Our target was a ribonuclease T2-like protein from Elasmobranchii, the sharks and rays. The site spanned helices, strands and loops, mixing aromatic side chains with lysines and arginines, and the binder was a 64-residue miniprotein of three helices. All structures and binding changes here were computed predictions, not laboratory measurements.

Target sequence: MALYSGMYLALLCTLAATTAAQVDMKDRCHWKCLIFAQLWPGSYCMTFTKFPCRIPAQVDGWTIHGLWPDGKRCCNRTWQLTREDIDSLQGDLNQYWPSLIKNDSFKFWKSEWYKHGTCGTCADSMSCPDKYFSRALELRTKFSIDKSLAAAGIKPSCDYSYTYEHIQSALGYLGTHVNLQCYIHKKQQILMQIKIPLSKDLSAGCHTDEENVSKSYNKPCTKKSEIYLYPFTTHPHNPCS

Starting binder: MEIEMTRQDARHILMEFFGDDPEAIEEALNEIRRVLGRDPGPDEELTPEEVAVVERYLARLLNQ

Folding the sequences together gives this model.
């Protein structure tokens, strides 16, 4: 029964994707850019004082926060994500797109689909849930912050900090200028999130309004002080002690 | 075991669900203050009843 239902869902998704692609060529996407946001799990967990924040054991680097069509939200309020939609992807999603505040990440993925994924369906490459999540997983591999930083000698460290310019230059391998967001803890900049602008075809680069980044709790990293990237373990609230 | 939460923790929880959307985060924080009937300080612990309010609000957002 479940396998039979999965076959019907896959068929309907394929048919809908073909139809959406043809209509999409007639300018159905009213956004031009996407933001691909990746989060350093250790930094996110450092921001909590009382509420438990956990880094799952399979997580070994930067995680996906989201893939966000710029300027649009909640584009189909009746299209709810089901576990069956992403059943084949759950292993990869748990490693690369985990919730850090819930043991079961499904509610996090459901929220990301509801708010952002539904707005991507005008593009054939993201026209249904399994395509949307598959594309984000592919983007995580293509735009590996872990590899880009390591290639420039930037490693998680309790002892060393890095200049803004060193980090931005190291991320040049991603093929576009990126937005660095820091958490300020006891007057130190802690690297928290990196936002990668993408074009509609998911290639690197698209001009976005950086002013909106400065209004969030996580502020743009400044050049005025160096930036820490702390290693993380199963003890995320105090990783360097 | 009872879940503990400060107002700061609630703000960072909202960041997971709303990404980097400051208007949505601020609107959610305003609604939480309205439902709580007070404006807790950032480091102030929420009561267990207030934690339940925040969790129900988040659950409602996910089931829309």
């Amino acid at each position: 029964m479940a396998l039979y239902s999965g076959m019907y869902l896959a068929l309907l998704c394929t048919l809908a994707a073909t139809t959406a692609a043809q209509v999409d060529m007639k300018d159905r996407c009213h956004w031009k850019c996407l933001i691909f946001a990746q989060l350093w799990p250790g930094s996110y967990c450092m921001t909590f004082t009382k509420f438990p924040c956990r880094i799952p054991a399979q997580v070994d680097g930067w995680t996906i926060h989201g893939l966000w069509p710029d300027g649009k939200r909640c584009c189909n309020r009746t299209w709810q994500l089901t576990r069956e939609d992403i059943d084949s992807l759950q292993g990869d999603l748990n490693q690369y797109w985990p919730s850090l505040i819930k043991n079961d990440s499904f509610k996090f993925w459901k929220s990301e689909w509801y708010k952002h994924g539904t707005c991507g369906t005008c593009a054939d490459s993201m026209s249904c849930p399994d395509k949307y999540f598959s594309r984000a997983l592919e983007l995580r591999t293509k735009f590996s912050i872990d590899k880009s930083l390591a290639a420039a000698g930037i490693k998680p460290s309790c002892d060393y900090s890095y200049t803004y310019e060193h980090i931005q230059s190291a991320l040049g391998y991603l093929g576009t200028h990126v937005n660095l967001q820091c958490y300020i803890h006891k007057k130190q900049q802690i690297l928290m999130q990196i936002k990668i602008p993408l074009s509609k075809d998911l290639s690197a680069g698209c001009h976005t309004d950086e002013e909106n980044v400065s209004k969030s709790y996580n502020k743009p990293c400044t050049k005025k002080s160096e930036i820490y990237l702390y290693p993380f373990t199963t003890h995320p609230h105090n990783p360097c002690s | 075991m009872e879940i503990e939460m400060t107002r700061q923790d609630a703000r960072h929880i909202l960041m997971e669900f709303f990404g980097d959307d400051p208007e949505a985060i601020e609107e959610a924080l305003n609604e939480i203050r309205r439902v709580l009937g007070r404006d807790p300080g950032p480091d102030e612990e929420l009561t267990p009843e207030e934690v339940a309010v925040v969790e129900r609000y988040l659950a409602r957002l996910l089931n829309q």

Each variant was built on the best design so far, which we will call the template.

## Variant 1: positions 3 and 4

We began with isoleucine 3 to tyrosine and glutamate 4 to tyrosine, in the binder's opening loop. The isoleucine rested on target Phe51, which the glutamate only grazed. The binder's predicted grip was loosened. The variant could not be placed reliably, so its contacts offered no explanation.

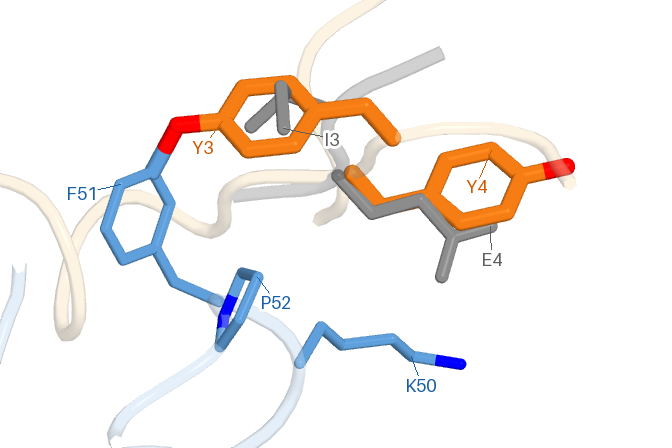
Tyrosines substituted at 3 and 4 near target Lys50, Phe51 and Pro52, with old side chains gray, new ones orange and target residues blue. Dashes in these pictures mark polar contacts in a single prediction; the description keeps to bonds found in a majority of the models.

## Variant 2: positions 8 and 9

In the first helix came glutamine 8 to methionine and aspartate 9 to alanine. The glutamine made little contact, while the aspartate hydrogen-bonded to the backbone of target Thr49, Lys50 and Phe51. The pair seemed highly unfavorable to predicted binding. No dependable pose emerged. Losing those bonds was a plausible cause, though neither substitution was tested alone.

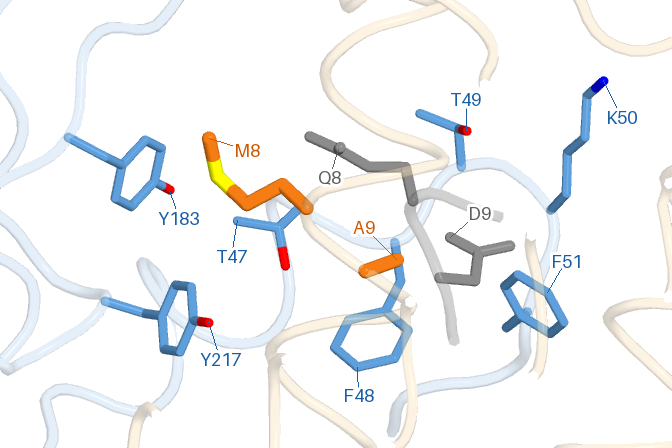
Glutamine 8 to methionine and aspartate 9 to alanine, beside target Thr47 through Phe51.

## Variant 3: positions 11 and 63

Next were arginine 11 to alanine in the first helix and asparagine 63 to histidine in the tail. The arginine lay against target Tyr217, and the asparagine hydrogen-bonded to target Lys110. Introducing both raised predicted binding, and this became the template. Alanine still touched Tyr217, and histidine bonded to Lys110 through its own backbone. Shedding positive charge near a lysine-rich surface may have helped, but the credit could not be divided.

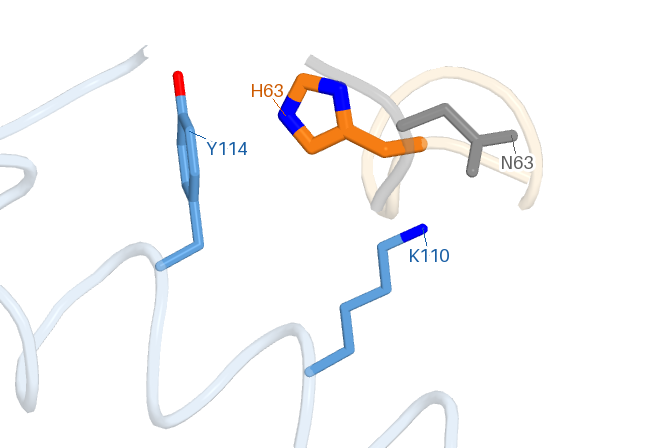
Asparagine 63 to histidine, with target Lys110 and Tyr114.

## Variant 4: position 19

Glycine 19 to phenylalanine changed the loop after the first helix, where glycine brushed target His65 and Trp68. The modelled interaction lost strength against the template. The ring did reach target Trp68 and His116, so perhaps glycine's backbone freedom mattered more than added contact.

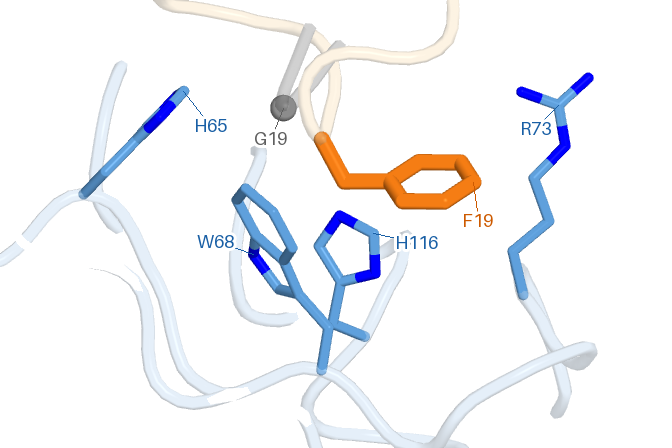
Glycine 19 to phenylalanine, near target His65, Trp68 and His116.

## Variant 5: position 9

Aspartate 9 to glutamate lengthened the side chain holding the backbone of target Thr49 through Phe51. When it entered the template, predicted binding was greatly weakened. Glutamate kept those bonds but no longer lay against Phe51, and binder Glu16 lost its backbone bond to target His65. The extra carbon may have displaced the helix.

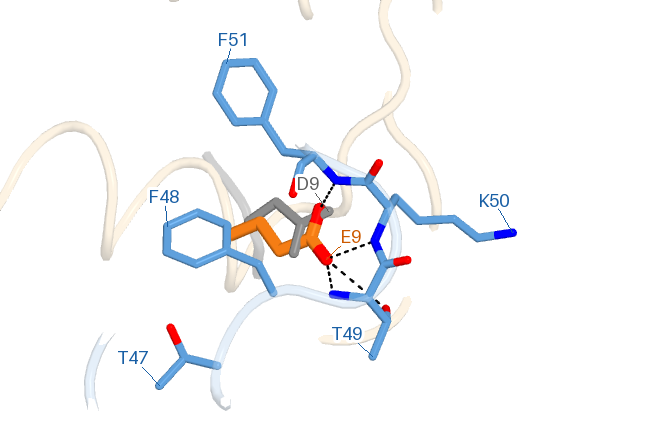
Aspartate 9 to glutamate, beside target Thr47 through Phe51.

## Variant 6: positions 4 and 11

The binder was altered by glutamate 4 to aspartate and alanine 11 to tyrosine. The glutamate shared a backbone hydrogen bond with target Phe51, and the alanine touched target Tyr217. The computed grip was sharply loosened. Both contacts survived, but binder Phe17 left target Ile101 and Phe108, suggesting that the pair disturbed the helix's seating.

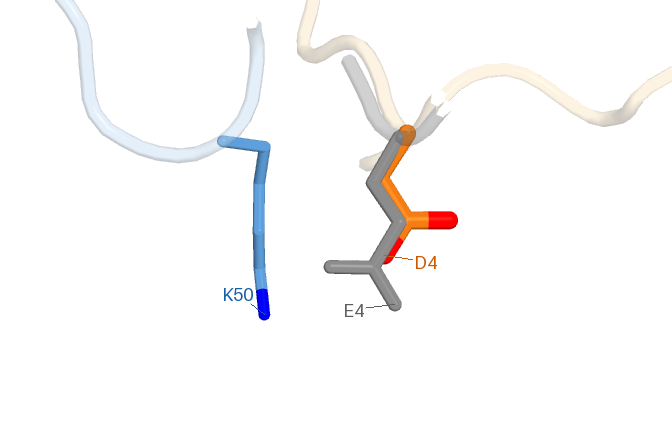
Glutamate 4 to aspartate, beside target Lys50.

## Variant 7: position 20

Aspartate 20 to tryptophan replaced a loop residue that formed a salt bridge with target Lys195 and hydrogen bonds with target Gln193 and Ser216. It appeared strongly unfavorable to predicted binding. The pose was uncertain, but a bulky, neutral ring presumably could not replace that polar network.

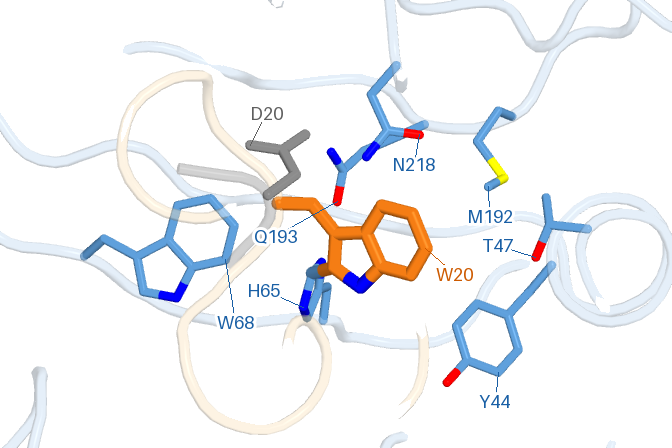
Aspartate 20 to tryptophan, with target Trp68, Met192 and Gln193.

## Variant 8: positions 12 and 64

Histidine 12 to leucine came with glutamine 64 to isoleucine. The histidine, in the first helix, sat against target Thr47 and Phe48, and the terminal glutamine against target Lys107. Introducing them lowered predicted binding. Leucine added packing with target Tyr44, while isoleucine left Lys107. Either could have been responsible.

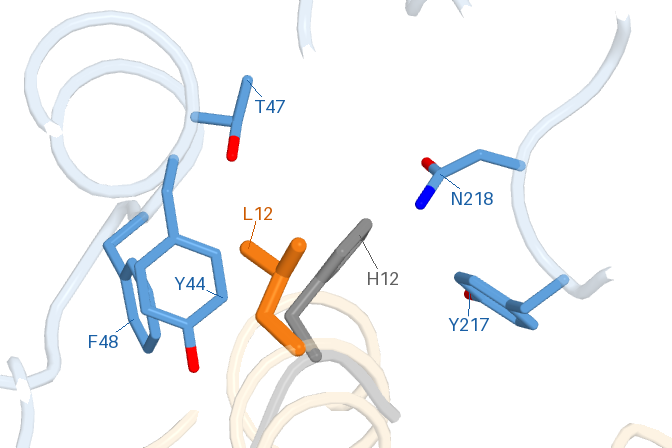
Histidine 12 to leucine, among target Tyr44, Thr47 and Phe48.

## Variant 9: positions 15 and 16

Further along that helix came methionine 15 to phenylalanine and glutamate 16 to glutamine. The methionine touched target Tyr44, His65, Met192 and Asn218, while the glutamate bonded to target Ser99 and the Leu100 backbone. The predicted interaction gained strength, and both were carried forward. Phenylalanine reached target Leu39 and Tyr217, while glutamine traded the Leu100 bond for one to the Ser99 backbone. The ring may have filled its largely hydrophobic pocket better, though this pair alone could not show that.

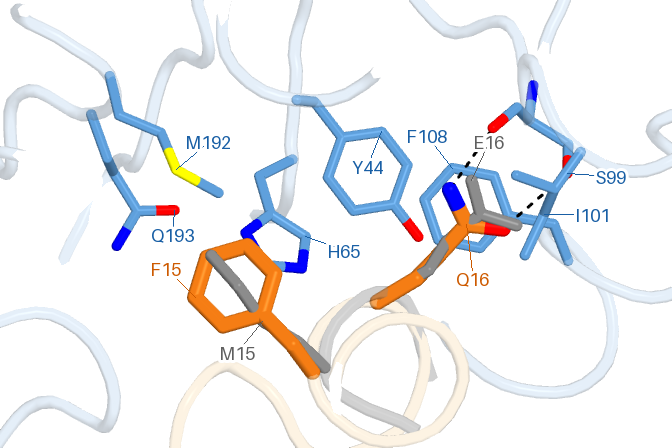
Methionine 15 to phenylalanine and glutamate 16 to glutamine, with target Tyr44, His65 and Ser99.

## Variant 10: position 12

Histidine 12 to methionine replaced a ring then touching target Thr47, Phe48 and Tyr217. With this substitution, predicted binding was improved, giving a new template. Methionine kept those neighbors and added packing with target Tyr44 and Met192. Its flexible reach probably mattered, since the branched leucine had not contacted Met192.

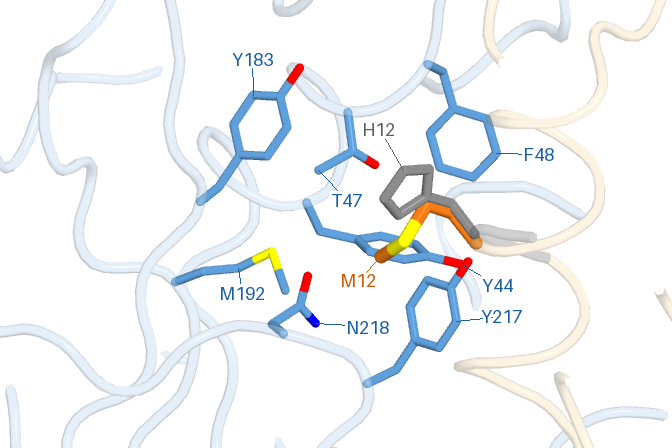
Histidine 12 to methionine, among target Tyr44, Phe48, Met192 and Tyr217.

## Variant 11: positions 17 and 19

The binder next received phenylalanine 17 to asparagine and glycine 19 to methionine. The helical phenylalanine lay against target Lys102, Lys107 and Phe108, while the glycine only skimmed the surface. The predicted grip became far looser. No reliable pose was found. Lost hydrophobic packing and a crowded loop were both possible causes.

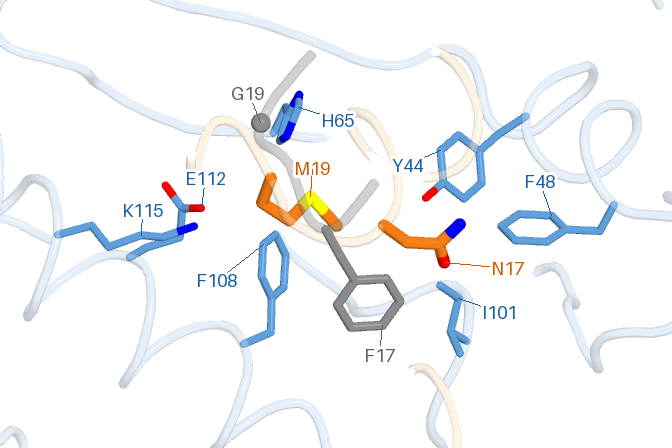
Phenylalanine 17 to asparagine and glycine 19 to methionine, near target His65, Phe108 and Lys115.

## Variant 12: position 16

Glutamine 16 to glutamate restored the starting residue where glutamine bonded to target Ser99. It seemed favorable to modelled binding and joined the template. Glutamate regained the target Leu100 backbone, and binder Phe17 again met target Ile101. A charged hydrogen-bond acceptor probably suited this loop better, which also pointed to binder Phe15 as the source of variant 9's gain.

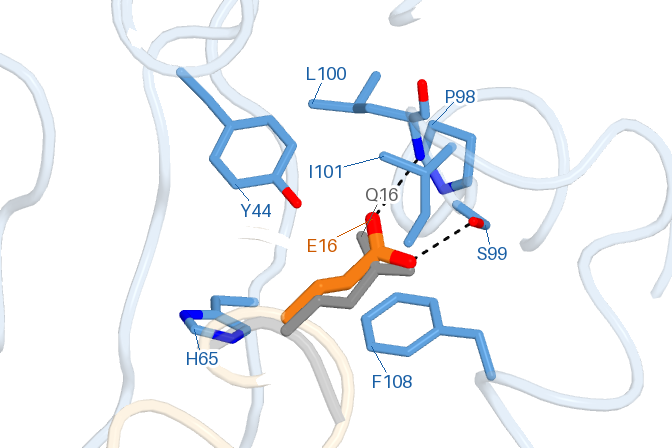
Glutamine 16 to glutamate, beside target Ser99, Leu100 and Ile101.

## Variant 13: position 5

Methionine 5 to arginine changed an opening-loop residue resting on target Phe51. Introducing it lowered predicted binding substantially. Arginine found no stable partner on the target, suggesting that the aromatic ring was better served by a nonpolar neighbor.

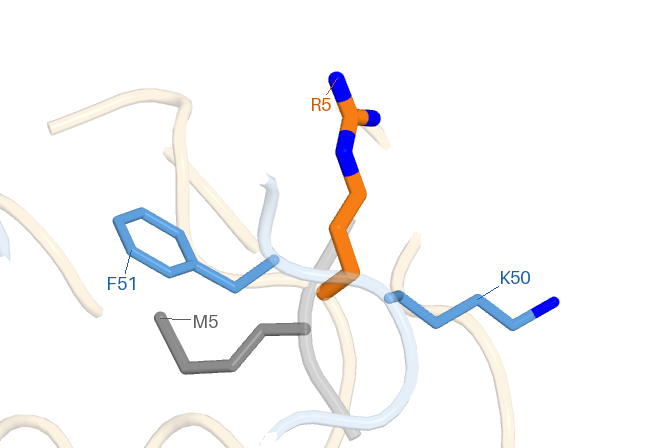
Methionine 5 to arginine, near target Lys50 and Phe51.

## Variant 14: positions 16 and 63

Glutamate 16 to methionine was paired with histidine 63 to aspartate. The glutamate held target Ser99 and Leu100, and the histidine by then hydrogen-bonded to target Gln80, Tyr114 and the Arg77 backbone. The computed interaction lost strength against the template. Methionine exchanged the loop bonds for packing with target Leu39 and Tyr44, and aspartate made no lasting contact. Either loss might have mattered.

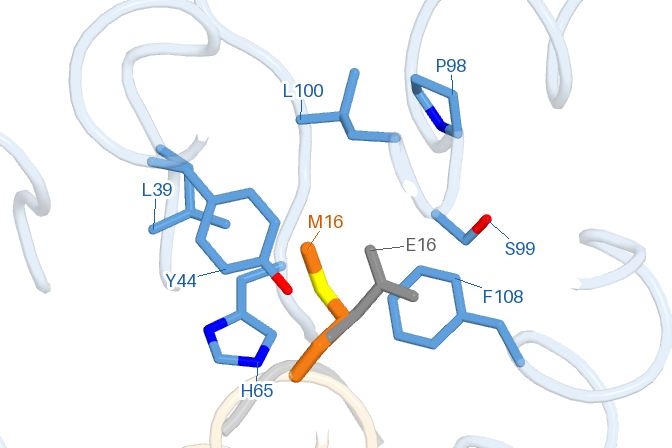
Glutamate 16 to methionine, among target Leu39, Tyr44, Ser99 and Phe108.

## Variant 15: position 63

Histidine 63 to aspartate was then made alone, replacing the ring against target Gln80 and Tyr114. Predicted binding was severely weakened. Aspartate scarcely reached Gln80, and binder Leu61 and Leu62 also lost contacts, as though the tail had come unfastened. Since the preceding pair fared less badly, its methionine was probably not the problem.

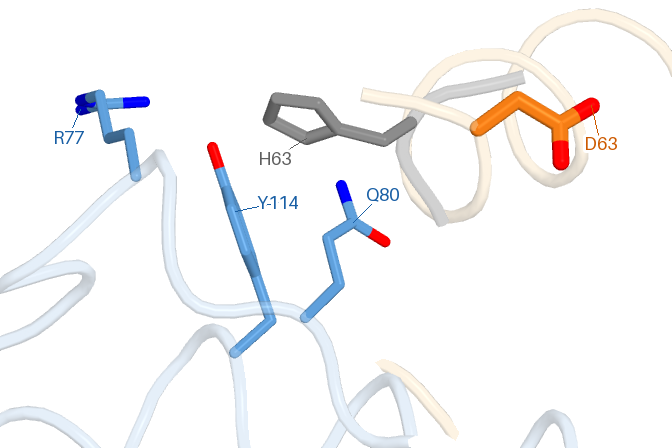
Histidine 63 to aspartate, with target Arg77, Gln80 and Tyr114.

## Variant 16: position 20

The binder was altered by aspartate 20 to histidine, at the salt bridge to target Lys195. Its predicted grip was thereby greatly loosened. Histidine turned toward target Arg73, Lys115 and His116, abandoning Lys195, Gln193 and Ser216. As with tryptophan, losing a compact negative charge was the likely cost.

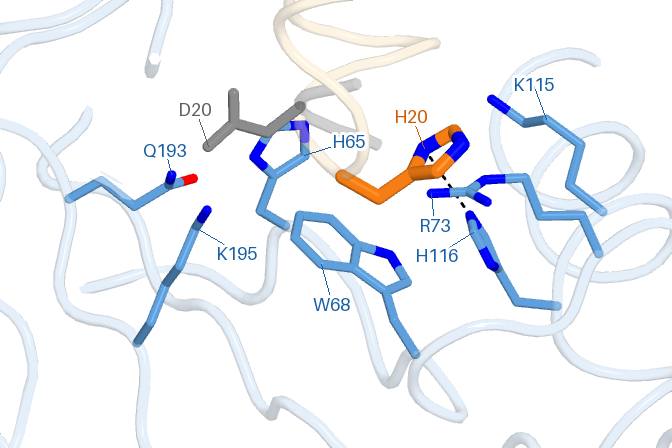
Aspartate 20 to histidine, among target Arg73, His116 and Lys195.

## Variant 17: position 19

Glycine 19 to tryptophan put a large ring where glycine lightly touched target His65, Trp68, Glu112 and His116. It seemed very unfavorable to predicted binding. Tryptophan contacted target Trp68, Arg73, Lys115 and His116, but binder Phe18 and Asp21 lost their bonds to Lys115, and binder Met12 left target Met192. The bulk apparently disrupted the surrounding fit.

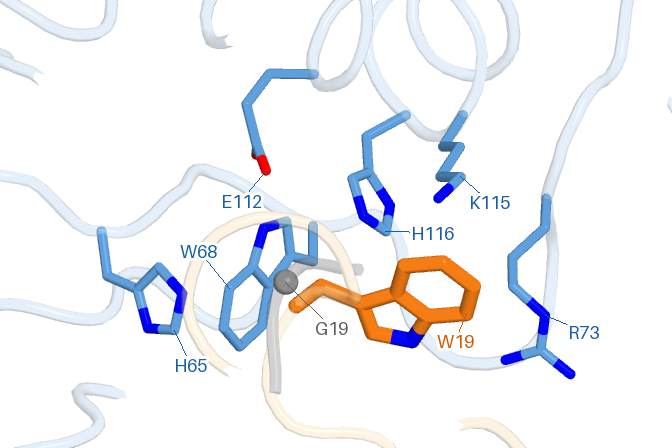
Glycine 19 to tryptophan, against target Trp68, Arg73, Lys115 and His116.

## What this target asked of a binder

The best design was variant 12, predicted to bind far better than the start, with a confidently modelled interface. It carried arginine 11 to alanine, histidine 12 to methionine, methionine 15 to phenylalanine and asparagine 63 to histidine.

Final binder: MEIEMTRQDAAMILFEFFGDDPEAIEEALNEIRRVLGRDPGPDEELTPEEVAVVERYLARLLHQ

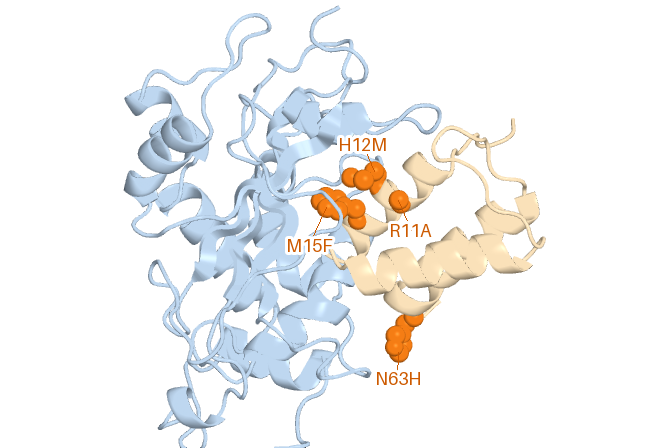
The final complex, with the target pale blue, the binder pale orange and side chains differing from the start as orange spheres.

The predictions favored a nonpolar face on the binder's first helix: flexible Met12 and aromatic Phe15 against target Tyr44 and Met192, and probably Phe17 against target Phe108, with a small residue at 11. Nearby, binder Met5 covered target Phe51.

Around that face, they favored closely fitted polar groups: binder Asp9 at the backbone of target Thr49 through Phe51, glutamate over glutamine at 16 beside target Ser99, binder Asp20 at target Lys195, and binder His63 against target Gln80 and Tyr114. They disfavored a longer acid at 9, arginine at 5, aspartate at 63 and rings at 20. Position 19 fared best as glycine, even though larger residues touched more of the target.